# Fitting a nanobody to a DinB family protein

The target is a DinB family protein from Bacteroidota, and the sequence used here may be just one domain of it.

Target sequence: MPYELSPDEYAPFYADYVKQVADLSPADELARQLATVPATFLRFSDEQALYRYEAGKWSLKEVLGHLTDSERIFAARALRMARGDKTPLPGFDQNTYIGPAHFDQRSLVDLMDEFRAVRMATLALLRSLGAEELQRRGTASGATVSVRALFVIMAGHVRHHLAIVQQRYLPGMQ

Starting nanobody: QVQLQESGGGLVQPGGSLRLSCAASGTDVEIAALGWYRQAPGKERELVASIVPRNYTFYAESVEGRFTISRDNVKNTLYLQMNSLKPEDTAMYYCRDFDSESWGQGTQVTVSS

The two are predicted to dock like this:
Amino acid sequence: MPYELSPDEYAPFYADYVKQVADLSPADELARQLATVPATFLRFSDEQALYRYEAGKWSLKEVLGHLTDSERIFAARALRMARGDKTPLPGFDQNTYIGPAHFDQRSLVDLMDEFRAVRMATLALLRSLGAEELQRRGTASGATVSVRALFVIMAGHVRHHLAIVQQRYLPGMQ
Amino acid sequence: QVQLQESGGGLVQPGGSLRLSCAASGTDVEIAALGWYRQAPGKERELVASIVPRNYTFYAESVEGRFTISRDNVKNTLYLQMNSLKPEDTAMYYCRDFDSESWGQGTQVTVSS
Repeated sequence: MPYELSPDEYAPFYADYVKQVADLSPADELARQLATVPATFLRFSDEQALYRYEAGKWSLKEVLGHLTDSERIFAARALRMARGDKTPLPGFDQNTYIGPAHFDQRSLVDLMDEFRAVRMATLALLRSLGAEELQRRGTASGATVSVRALFVIMAGHVRHHLAIVQQRYLPGMQ
Repeated sequence: QVQLQESGGGLVQPGGSLRLSCAASGTDVEIAALGWYRQAPGKERELVASIVPRNYTFYAESVEGRFTISRDNVKNTLYLQMNSLKPEDTAMYYCRDFDSESWGQGTQVTVSS
């Protein structure tokens, strides 16, 4: 069943992610992405995955690593808020993570295995939550977000980046 | 238009084996992202196994080590080999093409003594 999120359940910054999965069950889409994410990236060799469509943009390996990093952060927010922890949680600057992560030095399969492991944990967390926990709210990056919105955001964030790969990376990689 | 047709379901005793087939048209199983789902009575469909390029596979924990997903590029057919079947494997099994979001009609698997 799709969640019917109110606009006050997420910061306006996430509206595009929410829109992309608005008609979908978040649990089903998160599970489906265990196939669609590998399908998108594993078509390329490790050498091809170093491609950047423009100077200063991420490689395909860095995009994949970013999906995993972001999910760990969103899932940690979902966990704490589902447990009733009202502590305001910090934001993160995704661009500052890329350099220290050295994603380009890892194989695509290694990066994919990490994504899969993290997504499996996310799905296990989601399965453990009832309606009351899913509707709980907390503060992250200075804005209110609901637990269920975080799972929608995780699914939509991945779809956003997969669309970028299709639209910006694939044409240059023929 | 992608079309998917499952077959190979049936009644089997615990510990038995079945092989499900999914004949595909309108998609190339060699390069497609494909999967098997199952739906037990009163439950939502769940992903059981998938196979994508580089033969990268995923298996649900409940079936890992017992089920094997594979494909035959000549017959354009996806398979699910199910070994050491348990009563909890009883479900309607569906083939899915993730790119087109197409489903087959399903094939029933019943594991019962």

The site is mostly helical. Target residues L34, A35, P38, A39, L42, M112 and M120 offer a nonpolar surface, accompanied by the charged R32, R43, D46, D113 and R116. The nanobody meets it mainly through its CDR2 and CDR3 loops. Numbering runs sequentially along each chain, with no antibody scheme.

None of these binders has been made or tested, so every structure and outcome is a prediction. Each mutant is built on the current lead, the best design so far, and compared with it.

## Mutant 1: S50T

Following S50T in CDR2, the complex is predicted to be more stable. The binder's serine only grazes target A35, while threonine rests against it, probably because its extra methyl group fills a small gap. Binder A33 also gains contact with target A39. This mutant becomes the current lead.

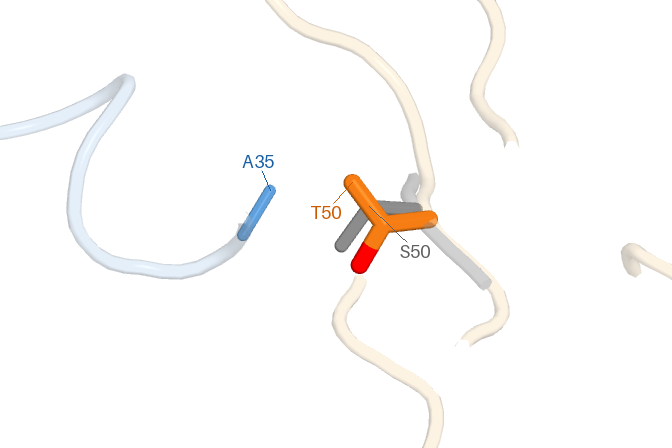
S50T beside target A35, with the old side chain in gray, the new one in orange and the target in blue. Only one of the repeated predictions is pictured each time, with dashes for its possible hydrogen bonds; some don't hold up in repeat predictions, and the text doesn't count them.

## Mutant 2: A33S

A33S in CDR1 leaves the nanobody a much weaker predicted binder. Serine keeps alanine's contact with target A39 and adds a hydrogen bond to its backbone. Elsewhere, binder V52 gains target L42, but binder F58 loses target M120 and binder F98 loses target A35. The new bond may come at the price of a poorer overall fit, and the lead stays.

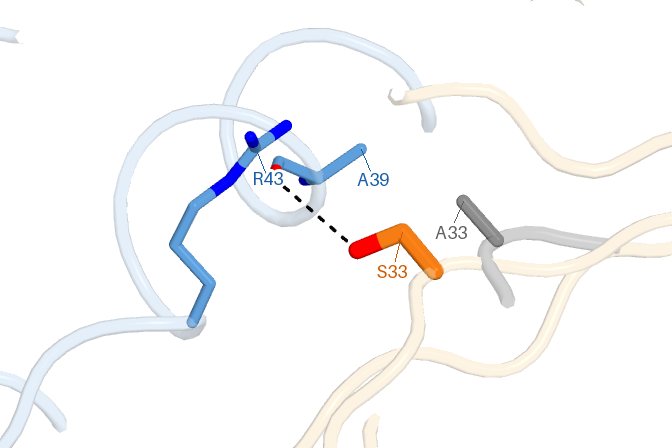
A33S with target A39 and R43.

## Mutant 3: A33Q, F98Y and D99K

A33Q in CDR1 plus F98Y and D99K in CDR3, versus the current lead: far weaker predicted binding. In the lead, these positions touch target A39, touch A35 and form a salt bridge with R43, respectively. The mutant cannot be placed reliably and is dropped. Lysine could repel R43 and the larger side chains could crowd the helix, but their effects cannot be separated.

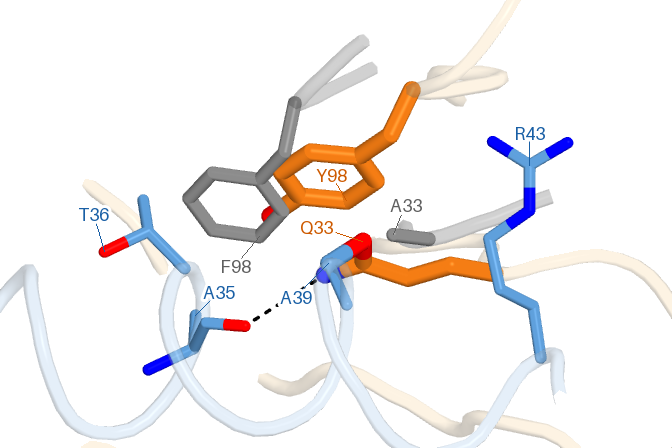
A33Q and F98Y with target A35, T36, A39 and R43.

## Mutant 4: F98W

As far as predicted binding goes, F98W is highly detrimental. The binder's phenylalanine lies against target A35, and the larger tryptophan also reaches T36 and A39. Binder V52 and P53 gain target L42, while binder F58 loses target M120. The bulkier ring may shift the nanobody into a less suitable position despite touching more of the target. F98 stays.

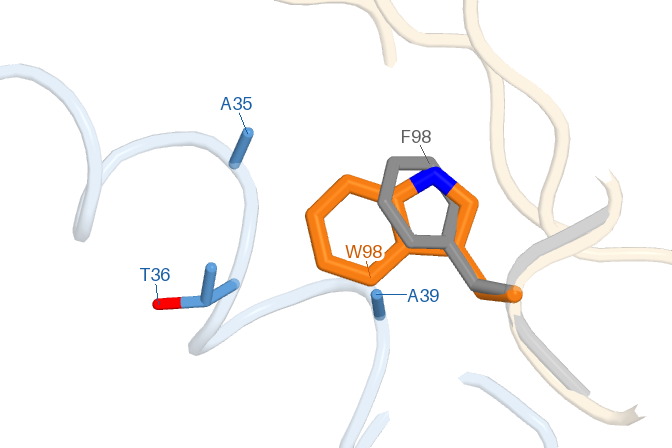
F98W with target A35, T36 and A39, the old binder overlaid on the new pose.

## Mutant 5: A33S, T50S and R96I

With A33S, T50S and R96I together, affinity is estimated to be higher than the current lead's. Binder S33 still touches target A39, and position 50 returns to merely brushing A35. In CDR3, R96 has a positive charge near target R32, whereas the neutral isoleucine makes no lasting target contact. Framework residue E44 gains a hydrogen bond to the backbone of target M1.

Relief of charge repulsion is a plausible explanation, since A33S alone fares badly and T50S undoes an earlier gain. Still, R96I is never tested alone. All three substitutions carry forward in the new lead.

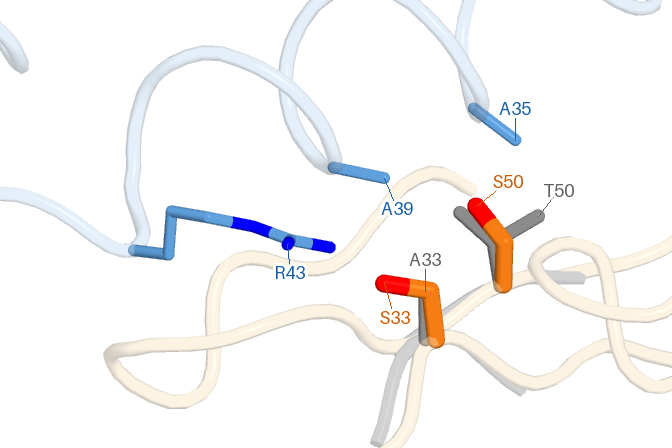
A33S and T50S with target A35, A39 and R43.

## Mutant 6: S33G, P53K and T57S

As a result of S33G in CDR1 with P53K and T57S in CDR2, predicted affinity falls sharply. In the lead, S33 touches target A39, P53 sits against target L42 and R43, and the T57 backbone hydrogen-bonds to target R116. No dependable binding mode emerges for the mutant, which is set aside. Adding glycine and removing proline may loosen the loops, and lysine may repel R43.

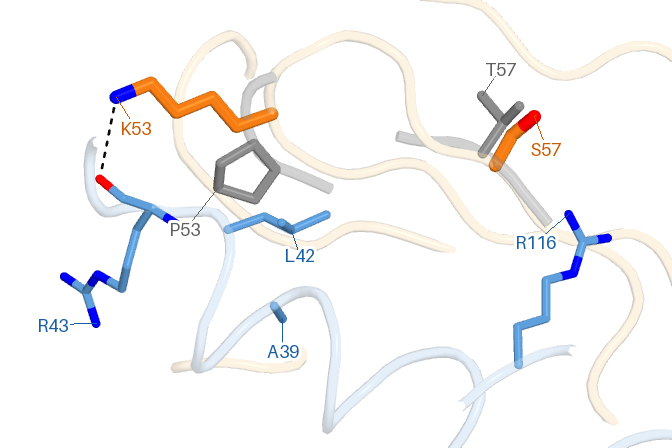
P53K and T57S with target A39, L42, R43 and R116.

## Mutant 7: R54H

Following R54H in CDR2, the modelled complex is far less stable. The binder's arginine hydrogen-bonds to the backbone of target F44 and forms a salt bridge with D46. Histidine is shorter and mostly uncharged, so it probably cannot do both jobs, although the mutant's placement is too uncertain to tell. The lead keeps R54.

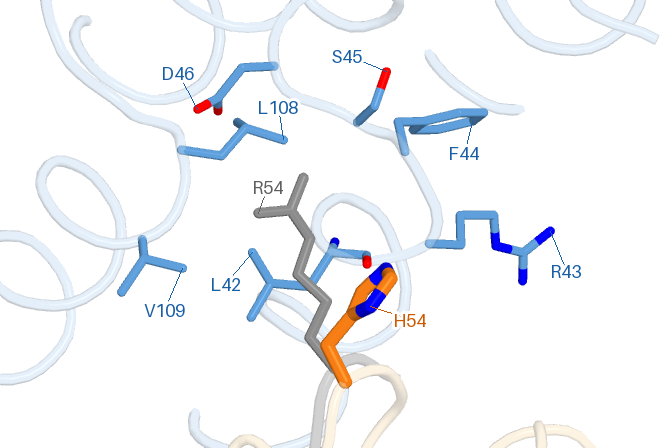
R54H with nearby target residues, including L42, F44 and D46.

## Mutant 8: Y56M

Y56M in CDR2 is expected to leave the nanobody a far weaker binder. Its tyrosine nestles among target P38, L42, M112 and R116 and hydrogen-bonds to D113. With methionine, no clear pose is found. A flexible nonpolar chain seems a poor stand-in for a flat ring with a polar tip, and Y56 stays.

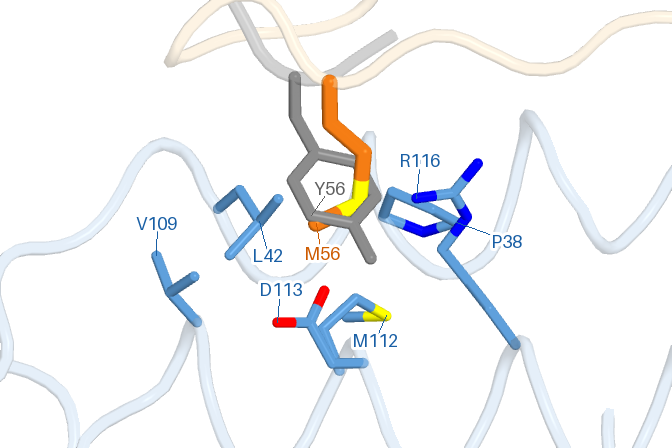
Y56M amid target P38, L42, M112, D113 and R116.

## Mutant 9: Y56E

Set against the current lead, Y56E is predicted to bind much more weakly. Its contacts cannot be assigned with confidence. Glutamate could in principle pair with target R116, but it gives up the ring and would bring negative charge near D113 and the nonpolar L42 and M112. The lead is unchanged.

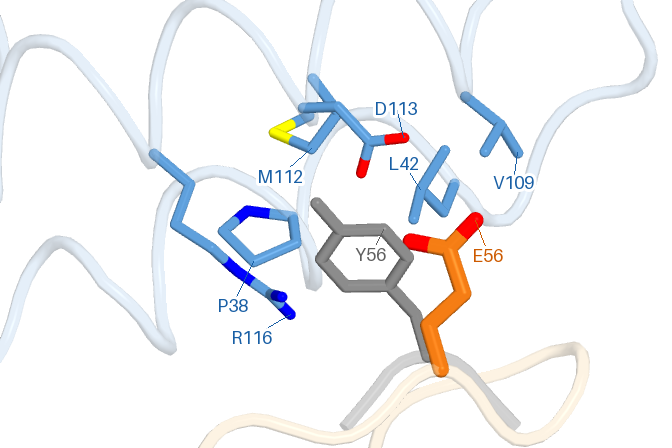
Y56E overlaid on the earlier design's pose, with target P38, L42, M112, D113 and R116.

## Mutant 10: F98Y

For binding the target, F98Y is computed to be very harmful. In the current lead, F98 touches target A35 and T36, while tyrosine keeps only A35. Binder E44 loses its bond to target M1, though binder V52 and R54 gain contacts with target L42 and S45, respectively. Like tryptophan, tyrosine may be more than this spot comfortably holds, and the substitution is dropped.

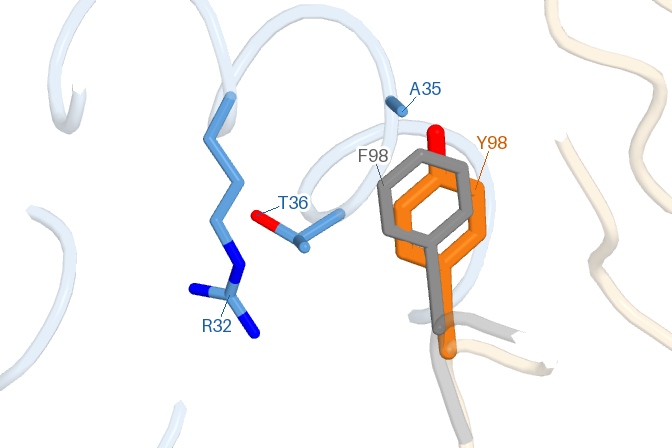
F98Y with target R32, A35 and T36.

## Mutant 11: P53L, Y56F and T57I

The affinity of the mutant carrying P53L, Y56F and T57I is estimated to be far below the lead's, and its position on the target is unresolved. Phenylalanine lacks the hydroxyl that binder Y56 offers target D113. The other substitutions could reshape CDR2 where it meets target L42, R43 and R116. No single substitution can be blamed, and none is kept.

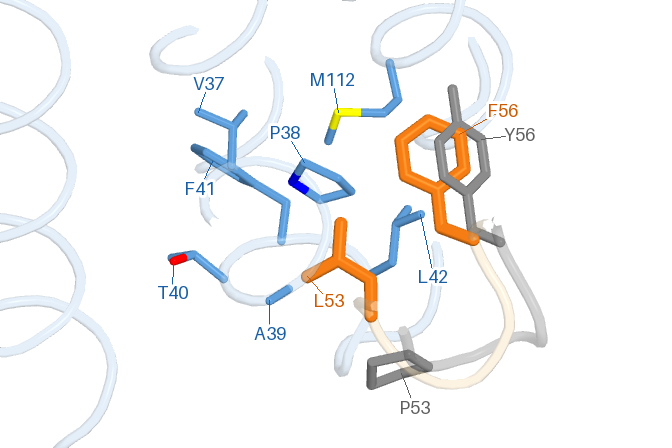
Y56F and P53L overlaid on the earlier design's pose, with target residues including P38, A39, L42 and M112.

## Mutant 12: S50E

As a result of S50E, computed affinity drops steeply. The binder's serine only skims target A35, and the glutamate mutant has no trustworthy pose. Since both serine and threonine fit here, the space probably suits a small neutral residue better than a long charged one. S50 stays.

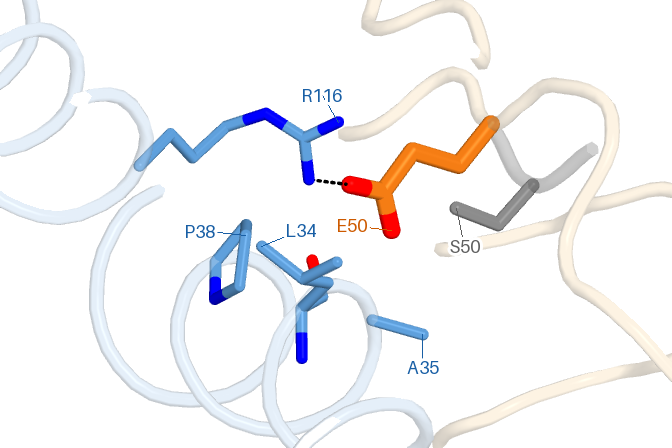
S50E with target L34, A35, P38 and R116.

## Mutant 13: R54Y

Following R54Y, the complex is predicted to be much less stable, with no well-defined arrangement of the partners. Tyrosine can donate a hydrogen bond, as binder R54 does to the target F44 backbone, but cannot form the salt bridge with D46. Together with R54H, this suggests that arginine's charge and reach matter. The lead holds.

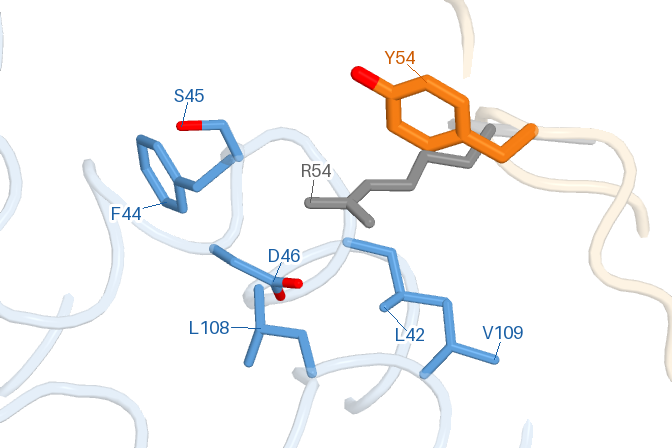
R54Y with target residues including L42, F44, S45 and D46.

## Mutant 14: E101D

E101D in CDR3 leaves the nanobody a stronger predicted binder. Aspartate preserves glutamate's salt bridge with target R32 using a side chain one carbon shorter, and binder F98 now also leans on R32. The shorter link may draw the arginine toward the ring. This mutant becomes the current lead.

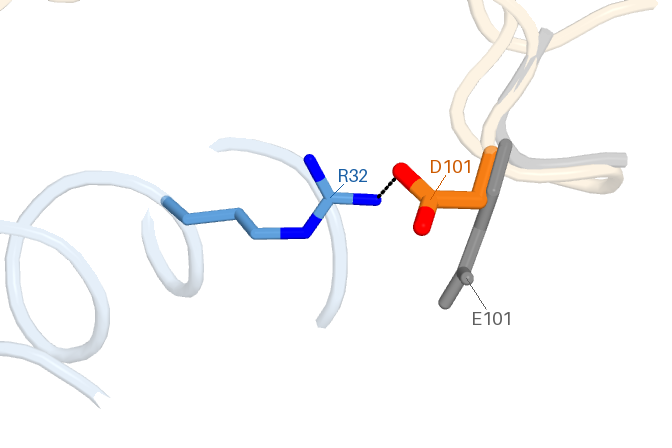
E101D beside target R32.

## Mutant 15: Y56W, T57S and F58I

Y56W, T57S and F58I in CDR2, versus the current lead: much weaker modelled binding. Binder W56 keeps tyrosine's packing partners but loses the hydrogen bond to target D113. Binder S57 hardly reaches target R116, losing the backbone hydrogen bond, and I58 keeps target L34 but trades M120 for R116. The salt bridge from binder R54 to target D46 also disappears. The lost polar contacts may explain the decline, though each substitution's share is unknown. The lead stays.

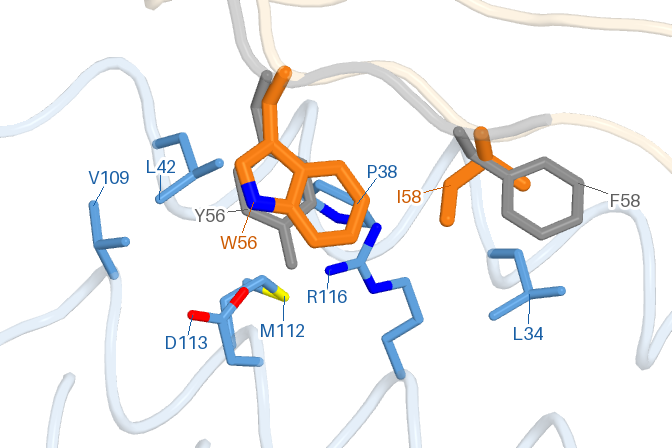
Y56W and F58I with target residues including L34, P38, L42, M112, D113 and R116.

## The final design

The best design is mutant 14, which is predicted to bind far better than the starting nanobody. It carries A33S, R96I and E101D, with position 50 back at serine.

Final sequence: QVQLQESGGGLVQPGGSLRLSCAASGTDVEIASLGWYRQAPGKERELVASIVPRNYTFYAESVEGRFTISRDNVKNTLYLQMNSLKPEDTAMYYCIDFDSDSWGQGTQVTVSS

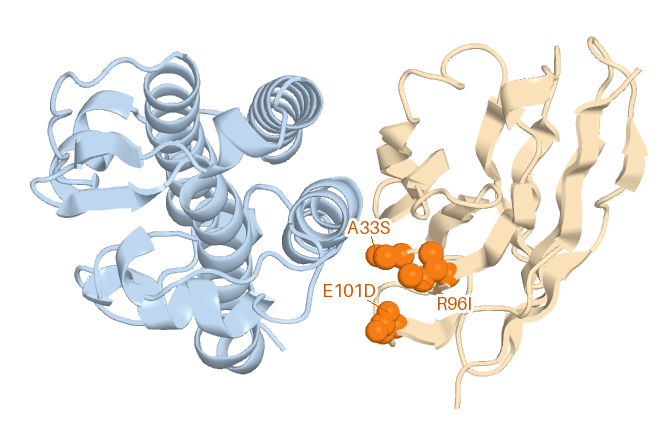
The whole final complex, with the target in pale blue, the binder in pale orange and side chains that differ from the start as orange spheres.

## What this target wants from a binder

The predictions favor a CDR2 that combines nonpolar contact with specific polar bonds. Tyrosine suits binder position 56, covering target P38, L42, M112 and R116 while bonding to D113. Arginine suits position 54, reaching the target's F44 backbone and D46. Binder V52, P53 and F58 add nonpolar contact and the T57 backbone bonds to target R116, though none of these is varied alone.

In CDR3, they favor phenylalanine at 98, against target R32, A35 and T36, and acidic residues facing the target's arginines: D99 for R43 and the short D101 for R32. A neutral residue at binder position 96 probably helps too. Positions 33 and 50, facing target A39 and A35, appear to need small side chains, and the value of serine at 33 depends on the accompanying substitutions.

The predictions argue against larger rings at 98, glutamate at 50, replacing R54 or Y56 and, more tentatively, positive charge near target R32 or R43. An added contact is not enough when the rest of the interface shifts to make room for it.